Side-chain swaps in a minibinder against a Desulfurobacteriaceae nucleotidyltransferase domain protein

The starting design was an 88-residue helical minibinder, set against a polymerase beta nucleotidyltransferase domain-containing protein from Desulfurobacteriaceae. All structures and outcomes here were computed, not measured.

Target sequence: MPLDLSIDREKEERFLEELRRIVLDLLNGKDCKVFLFGSRARGDYRRSSDADIAVEGLSEEEFKRFKRSLDELVEESFIPFTVDVVDLSRASDSLKEVVLKEGIEWK

Starting binder sequence: SIEEYLKILQKLAEIYPESEDKKEIIKLAMKYGYLAINELKRAKMISDKDYNRLLRYIEELPTLKDSDVPFRIDKIYNKVKKILKENQ

The predicted pose of the binder on its target:
């Protein structure tokens, strides 16, 4: 499949760095692991691709608070893509295998 | 349809950087942004909070620096697409 030539890769990396910063700030002091996975981790993303984030080691209540706070901060940012967050602690084995295979550890 | 409005928005973001008619692209992006969110409102698919947030995104388009415009159009597109998907 040909590369999407409308993608500004440098700007996309800056937005992904901004997302990473937001995530790490929200989880500062938490004993958890965070992974980027999916097309942005593989490098085959399209302009409209979500950013896929997995978090392991939060309680269910901590995860829900994190997700709500992240969604609000992303909405108020200049980040143009949507973010999908999964609770890896409660995820299926197949999803855990995907994250293990392609995940990039952020925390 | 909202799907048609979304296709137009996506195209406008794609062509904006190389266009000689950038003011016209901004006008069209605002037009199709308004059409999309007003149709969501008529269909009762969008909260007041999300409607007002999208309205702000749209109305800020003429105030953005050139390099930010296609990404704001993308943000409108992605948010409308997500709302539509959640109501299927």
């Amino acid at each position: 499949m040909p590369l999407d030539l409308s993608i500004d890769r440098e700007k996309e990396e800056r937005f992904l760095e901004e997302l990473r910063r937001i995530v790490l700030d929200l989880l500062n002091g938490k004993d958890c692991k965070v992974f980027l996975f999916g097309s942005r981790a593989r490098g085959d993303y399209r302009r409209s691709s979500d950013a896929d984030i997995a978090v392991e080691g939060l309680s269910e209540e901590e995860f829900k608070r994190f997700k709500r706070s992240l969604d609000e901060l992303v909405e108020e940012s200049f980040i143009p893509f949507t973010v999908d967050v999964v609770d890896l602690s409660r995820a299926s084995d197949s999803l855990k295998e995907v994250v293990l295979k392609e995940g990039i550890e952020w925390k | 349809s909202i799907e048609e409005y979304l296709k137009i928005l996506q195209k406008l973001a794609e062509i904006y950087p190389e266009s000689e008619d950038k003011k016209e692209i901004i006008k069209l992006a605002m037009k199709y942004g308004y059409l999309a969110i007003n149709e969501l409102k008529r269909a009762k698919m969008i909260s007041d909070k999300d409607y007002n947030r999208l309205l702000r995104y749209i109305e800020e388009l003429p105030t953005l620096k050139d390099s930010d415009v296609p990404f704001r159009i993308d943000k409108i597109y992605n948010k409308v697409k997500k709302i539509l998907k959640e109501n299927q």

The binder sat on the target mainly through helices 3 and 4. Helix 3 faced an acidic stretch of target helix, where binder K49 formed a salt bridge with E72, R56 with E76, and R53 with E72, E75 and E76. Binder Y57 hydrogen-bonded to the backbone of target E75, while binder D50 lay near that residue's like charge.

On helix 4, F71 rested against target K11, F15 and P80, and D74 paired with target R47. Binder K75 hydrogen-bonded to the target backbone at V74, S77 and I79, and N78 did so at P80. Binder K79 paired with target E75.

Each design was compared with the parent sequence, the best one so far, and its swaps were carried forward only if it ranked better.

1. D74W, on helix 4, left predicted binding about the same. The aspartate's salt bridge with target R47 gave way to a tryptophan lying against that arginine. Aromatic rings can associate favorably with arginine, so one kind of contact may have compensated for the other.

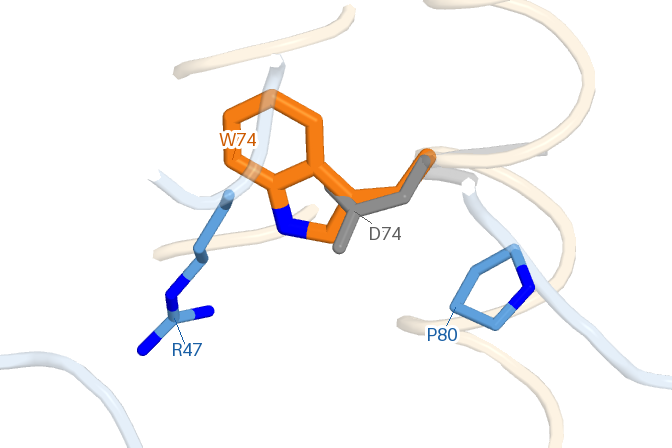
D74W beside target R47 and P80, with the old side chain in gray, the new one in orange and target residues in blue. Each close-up shows one of several predicted models, with close polar atoms joined by dashes; some don't hold up in repeat predictions, and the text doesn't count them.

2. D50R, on helix 3, was predicted to impair binding severely. Locally it looked attractive, turning a repulsion with target E75 into a salt bridge. Elsewhere, binder D68 gained a bridge to target K11 and F71 reached target D8 and E12, but binder R53 lost its bridge to E72 and R56 its bridge to E76. Another arginine may have upset an already well-arranged charge network.

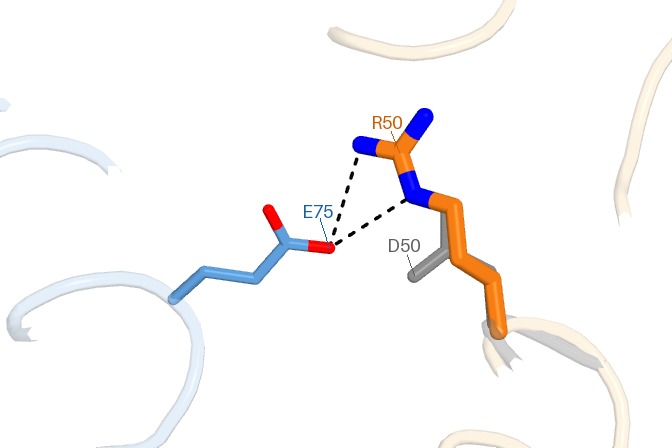
D50R and target E75, with the old binder laid onto the new pose.

3. With D74E, predicted affinity fell. The longer side chain kept its charge but no longer paired with target R47, instead touching target P80 and approaching the acidic E12. Since tryptophan had given up the same salt bridge without penalty, the new repulsion seemed the likelier cause.

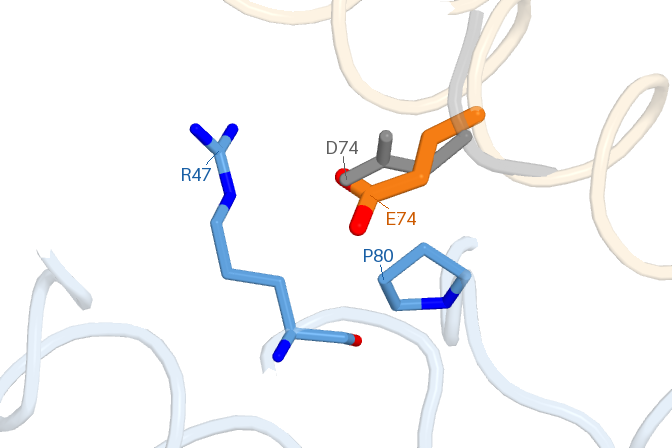
D74E shown with target R47 and P80.

4. Q10Y, on helix 1, was predicted to boost binding greatly. The glutamine had only grazed target S48, whereas the tyrosine lay against target R47 and made a backbone hydrogen bond with it. Binder E14 also gained a salt bridge to R47. The swap probably helped by bringing helix 1 into the interface, and this design became the parent sequence.

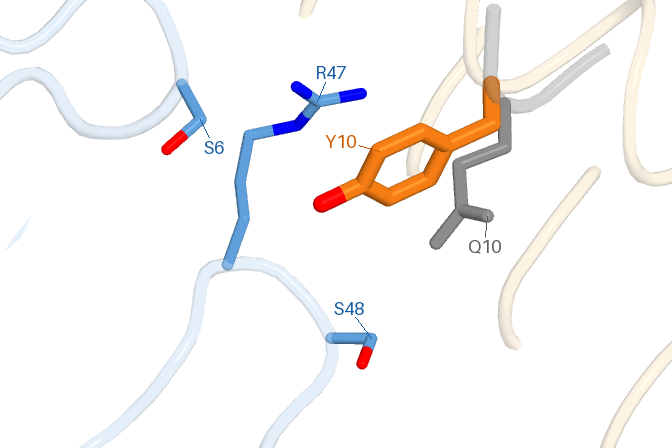
Q10Y near target S6, R47 and S48.

5. F71M+K75A ranked far worse. The binder could no longer be placed reliably on the target, so its new contacts were unknown. Methionine removed the ring that had met target K11, F15 and P80, and alanine lacked the amino group that had bonded to the target backbone. Either loss could have contributed.

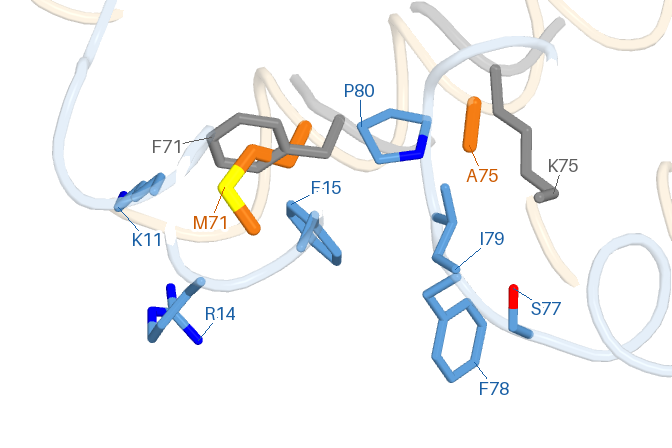
F71M+K75A with target K11, R14, F15, S77, F78, I79 and P80.

6. E14D+S67D made no appreciable difference to predicted affinity. Binder D14 kept the salt bridge to target R47 and added a hydrogen bond to target S6. Binder D67 paired with target K11, which the serine had scarcely reached. Such polar contacts may only have repaid the cost of taking charged groups away from water, and neither swap was kept.

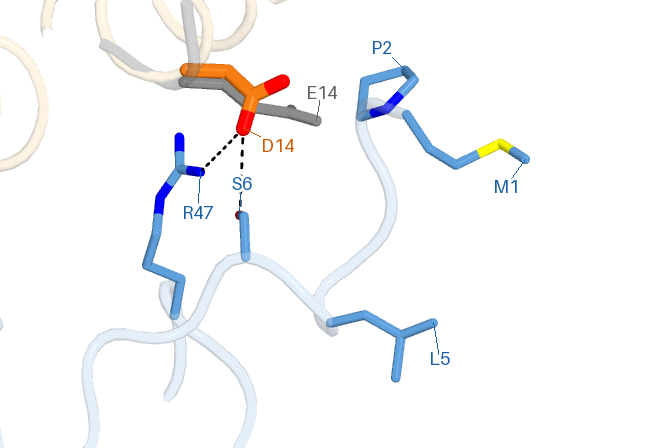
E14D with target residues including L5, S6 and R47.

7. Y57W, on helix 3, ranked level with the parent sequence. The tyrosine's hydrogen bond to the backbone of target E75 was replaced by the larger ring leaning on that residue, and binder R53 lost its bridge to target E76. The added packing apparently balanced the lost polar contacts, and the parent sequence stayed as it was.

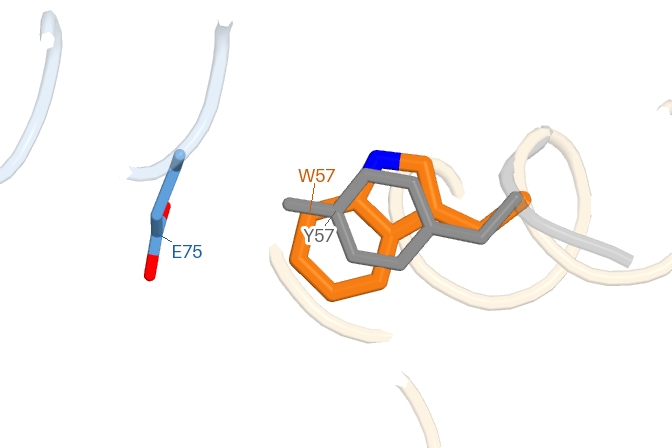
Y57W next to target E75.

8. Predicted binding was much weaker with N78Q, on helix 4. The asparagine had hydrogen-bonded to the backbone of target P80, but glutamine, one methylene longer, bonded to the backbone of target S48 instead. Binder D74 also engaged S48, while binder E14 lost its bridge to target R47. The shorter amide seemed to have the reach that suited this site.

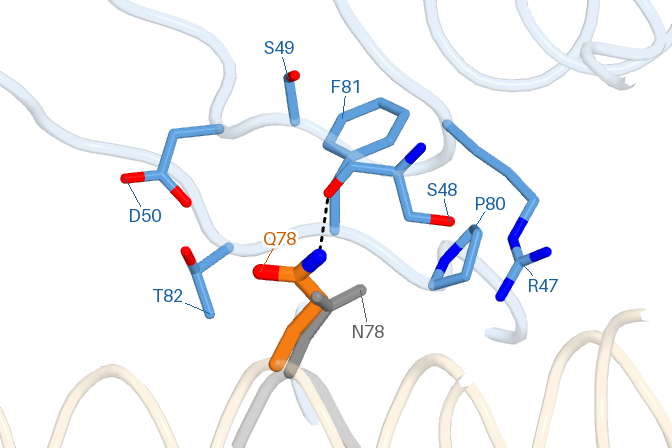
N78Q among target residues including R47, S48, P80 and T82.

9. F71L+K75Y was predicted to diminish binding sharply. No trustworthy arrangement of the complex emerged, leaving only the old contacts to reason from. Leucine offered less surface for target F15 and P80, and a rigid tyrosine was unlikely to reproduce the lysine's hydrogen bonds to the target backbone. The two effects could not be separated.

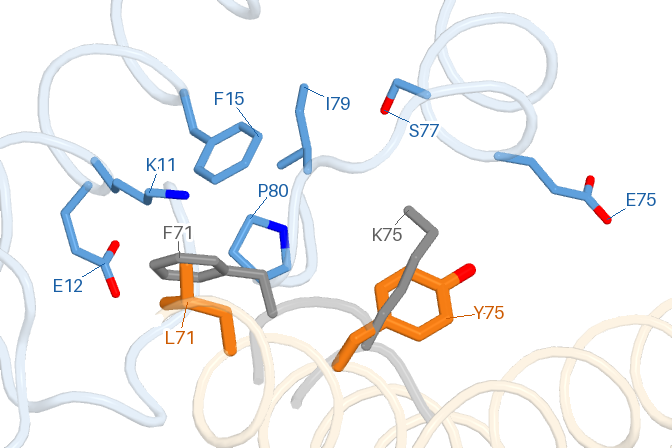
F71L+K75Y with target K11, E12, F15, E75, S77, I79 and P80.

10. Predicted affinity fell steeply with A13V, on helix 1. The alanine had just brushed target R47. Valine pressed against it, and the bridge from binder E14 to R47 disappeared. The branched side chain may have crowded the arginine out of a favorable position, so that a closer contact came at a net cost.

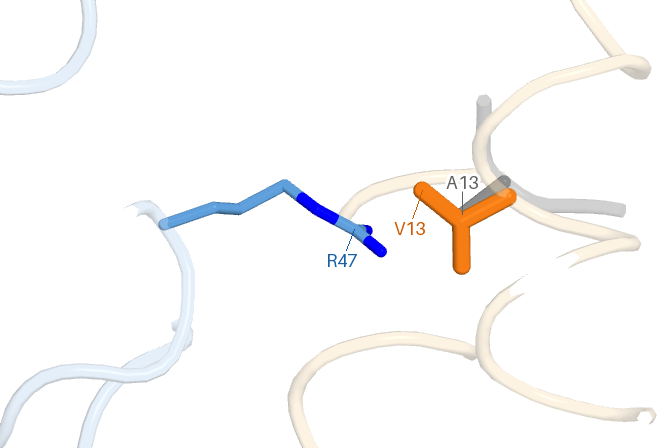
A13V beside target R47.

11. K75E ranked far worse. The binder had no dependable placement after this single swap. Its lysine had donated hydrogen bonds to the backbone of target V74, S77 and I79, which a charged glutamate could not do, and the acidic target E75 lay close by. Losing this lysine could therefore also have accounted for designs 5 and 9.

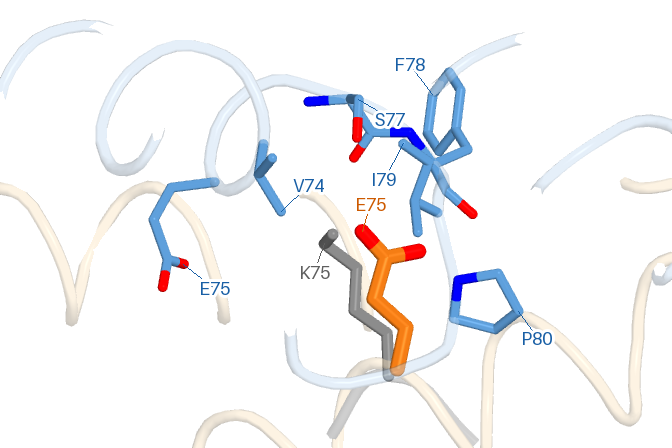
Binder swap K75E with target V74, E75, S77, F78, I79 and P80.

12. For R53K+F71Y, predicted binding was far weaker. Binder K53 held on to target E75 but not E72 or E76, which arginine's broad charged group had also reached. Binder Y71 kept the phenylalanine's partners, target K11, F15 and P80. The bridges from binder E14 to R47 and binder K49 to E72 vanished too. The thinner charge network was a plausible cause, though the added hydroxyl could also have mattered.

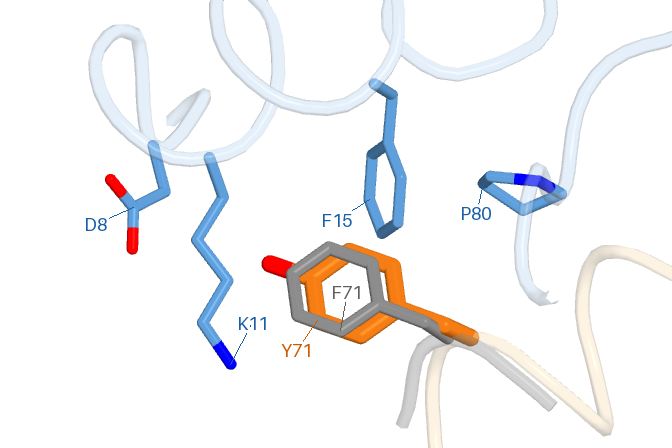
F71Y with target D8, K11, F15 and P80.

13. Y57W+D68L was predicted to improve binding. Binder W57 again traded a backbone hydrogen bond for packing against target E75. On helix 4, leucine replaced aspartate against target F78, plausibly a better match for that nonpolar ring. Because Y57W alone had been neutral, the gain pointed to D68L, either by itself or together with the tryptophan. Both swaps joined Q10Y in the parent sequence.

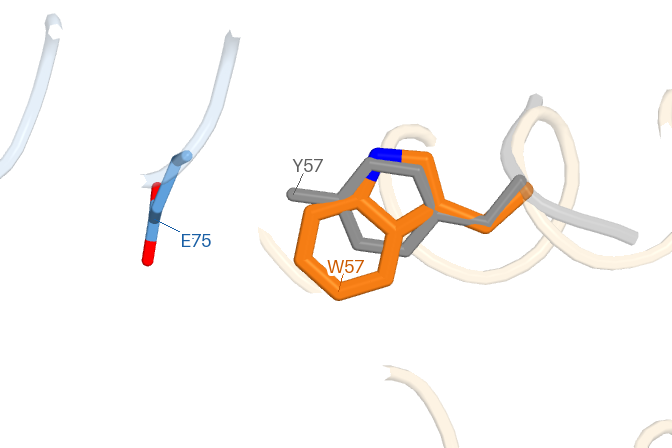
Y57W alongside target E75.

14. Y10I+W57Y ranked worse. The restored Y57 recovered its hydrogen bond to the backbone of target E75. Binder I10, however, made no lasting contact where the tyrosine had held target R47, and binder E14 lost its bridge to that arginine. Position 10 was the likelier culprit, since the two aromatics at 57 had ranked alike in an earlier background.

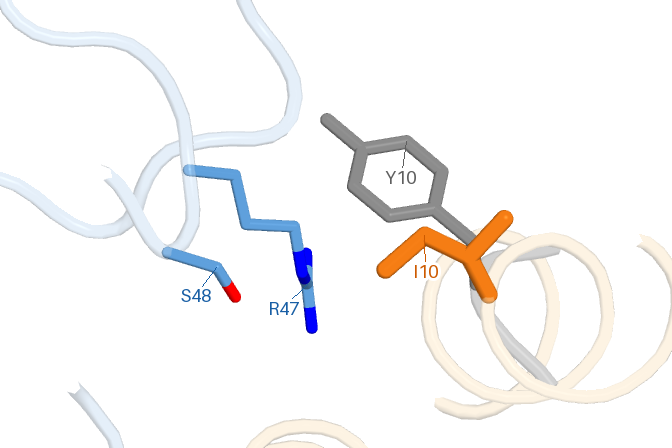
Y10I near target R47 and S48.

15. E14R+R53K was predicted to impair binding. Binder R14 put a positive charge against target R47 in place of a salt bridge, and binder Y10 lost its hold on the same residue. As before, K53 paired with target E75 but not E72 or E76. Both swaps removed attractive contacts, so neither could be assigned the whole effect.

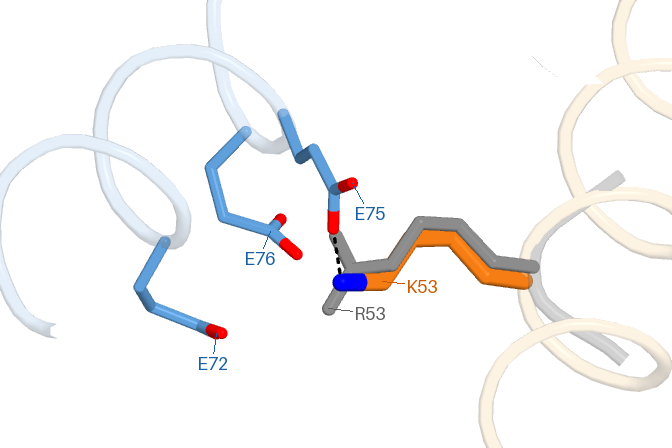
R53K facing target E72, E75 and E76.

16. With Y10K, predicted affinity fell a long way. The modelled complex was too uncertain for new contacts to be read. Lysine removed the ring that had rested on target R47 and brought a positive charge to its neighborhood. That repulsion might explain why the binder lost its placement, which it had kept with uncharged glutamine or isoleucine here.

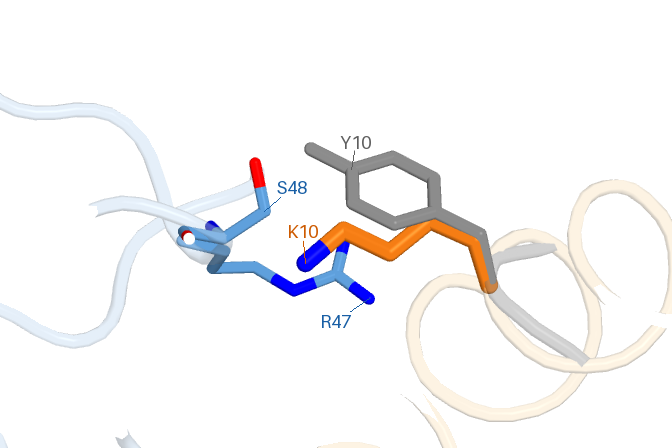
Y10K with target R47 and S48, the variant laid onto the earlier design's pose.

17. R53W+N78P was predicted to diminish binding greatly. Binder W53 touched and hydrogen-bonded to target E75 but could form none of the arginine's salt bridges. Binder P78 gave up the hydrogen bond to target P80, only skimmed that loop, and may have distorted helix 4. Binder R72 and D74 gained contacts with target F78 and S48, respectively, while binder E14, K49 and W57 lost theirs with R47, E72 and E75. Either swap could have driven the decline.

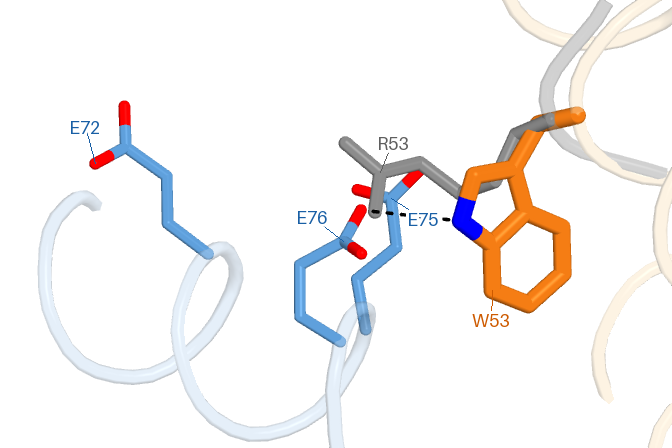
R53W facing target E72, E75 and E76.

18. Predicted binding was weaker with K79L+K81F, both on helix 4. Binder K79 had paired with target E75 and K81 had lightly touched target S48, but neither replacement kept a consistent contact. Binder R56 gained a bridge to E75 and D50 no longer sat near that like charge, yet K49 lost target E72 and R53 lost target E76. Removing positive charge without gaining nonpolar packing probably suited this acidic surface poorly.

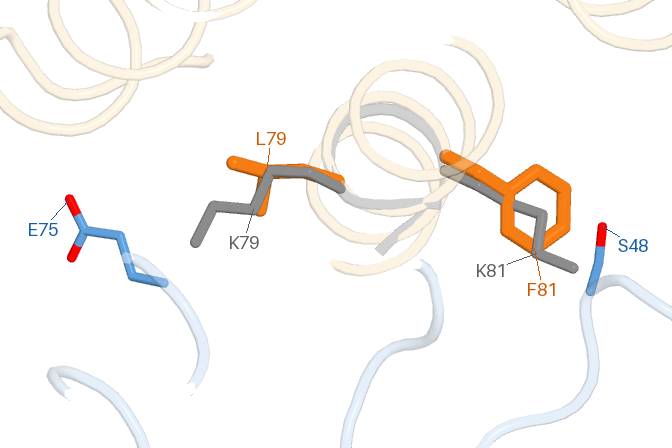
K79L+K81F with target S48 and E75.

19. S67G+F71D ranked worse. Glycine, like serine, made only glancing contact with target K11. Binder D71 still touched target K11 and F15 and added a salt bridge to K11, but it lost target P80, and binder E14 lost its bridge to R47. The new ion pair may have partly offset the missing ring, while glycine may have loosened the helix.

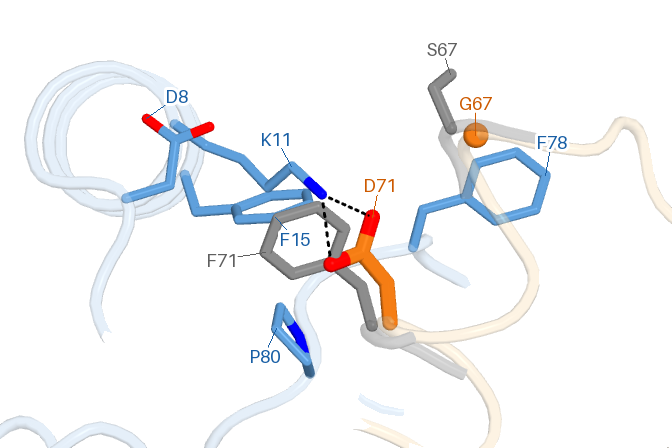
S67G+F71D with target D8, K11, F15, F78 and P80.

The best sequence overall was design 13, which carried Q10Y+Y57W+D68L relative to the start. It ranked far better than the starting design, and its interface was predicted with confidence.

Final binder sequence: SIEEYLKILYKLAEIYPESEDKKEIIKLAMKYGYLAINELKRAKMISDKDYNRLLRWIEELPTLKDSLVPFRIDKIYNKVKKILKENQ

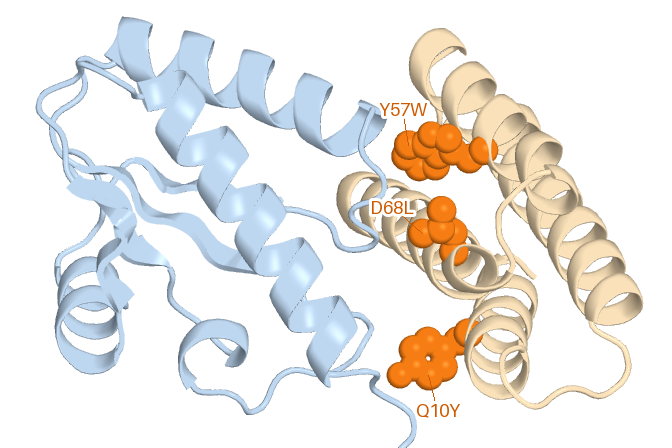
The whole final complex, with the target in pale blue, the binder in pale orange and the side chains changed by Q10Y+Y57W+D68L as orange spheres.

For this target, the predictions favored a binder whose helix 4 gripped the loop around target P80. That called for lysine at binder position 75 and asparagine at 78 to hydrogen-bond to the backbone, and a nonpolar leucine at 68 against target F78. Phenylalanine at binder position 71 was never bettered, though it was only replaced alongside other swaps.

Around target R47, the predictions favored binder tyrosine at 10, a small residue at 13 and either acidic residue at 14, with aspartate or tryptophan tolerated at 74. Opposite target E72, E75 and E76, they favored keeping binder R53 and its basic neighbors K49, R56 and K79, with tryptophan or tyrosine at 57.

The changes to avoid, by these predictions, were replacing binder K75, placing positive charge beside target R47, adding bulk at binder position 13, and lengthening the acid at 74 or the amide at 78. Even a new salt bridge, as with arginine at binder position 50, was disfavored when existing ones were lost along the way.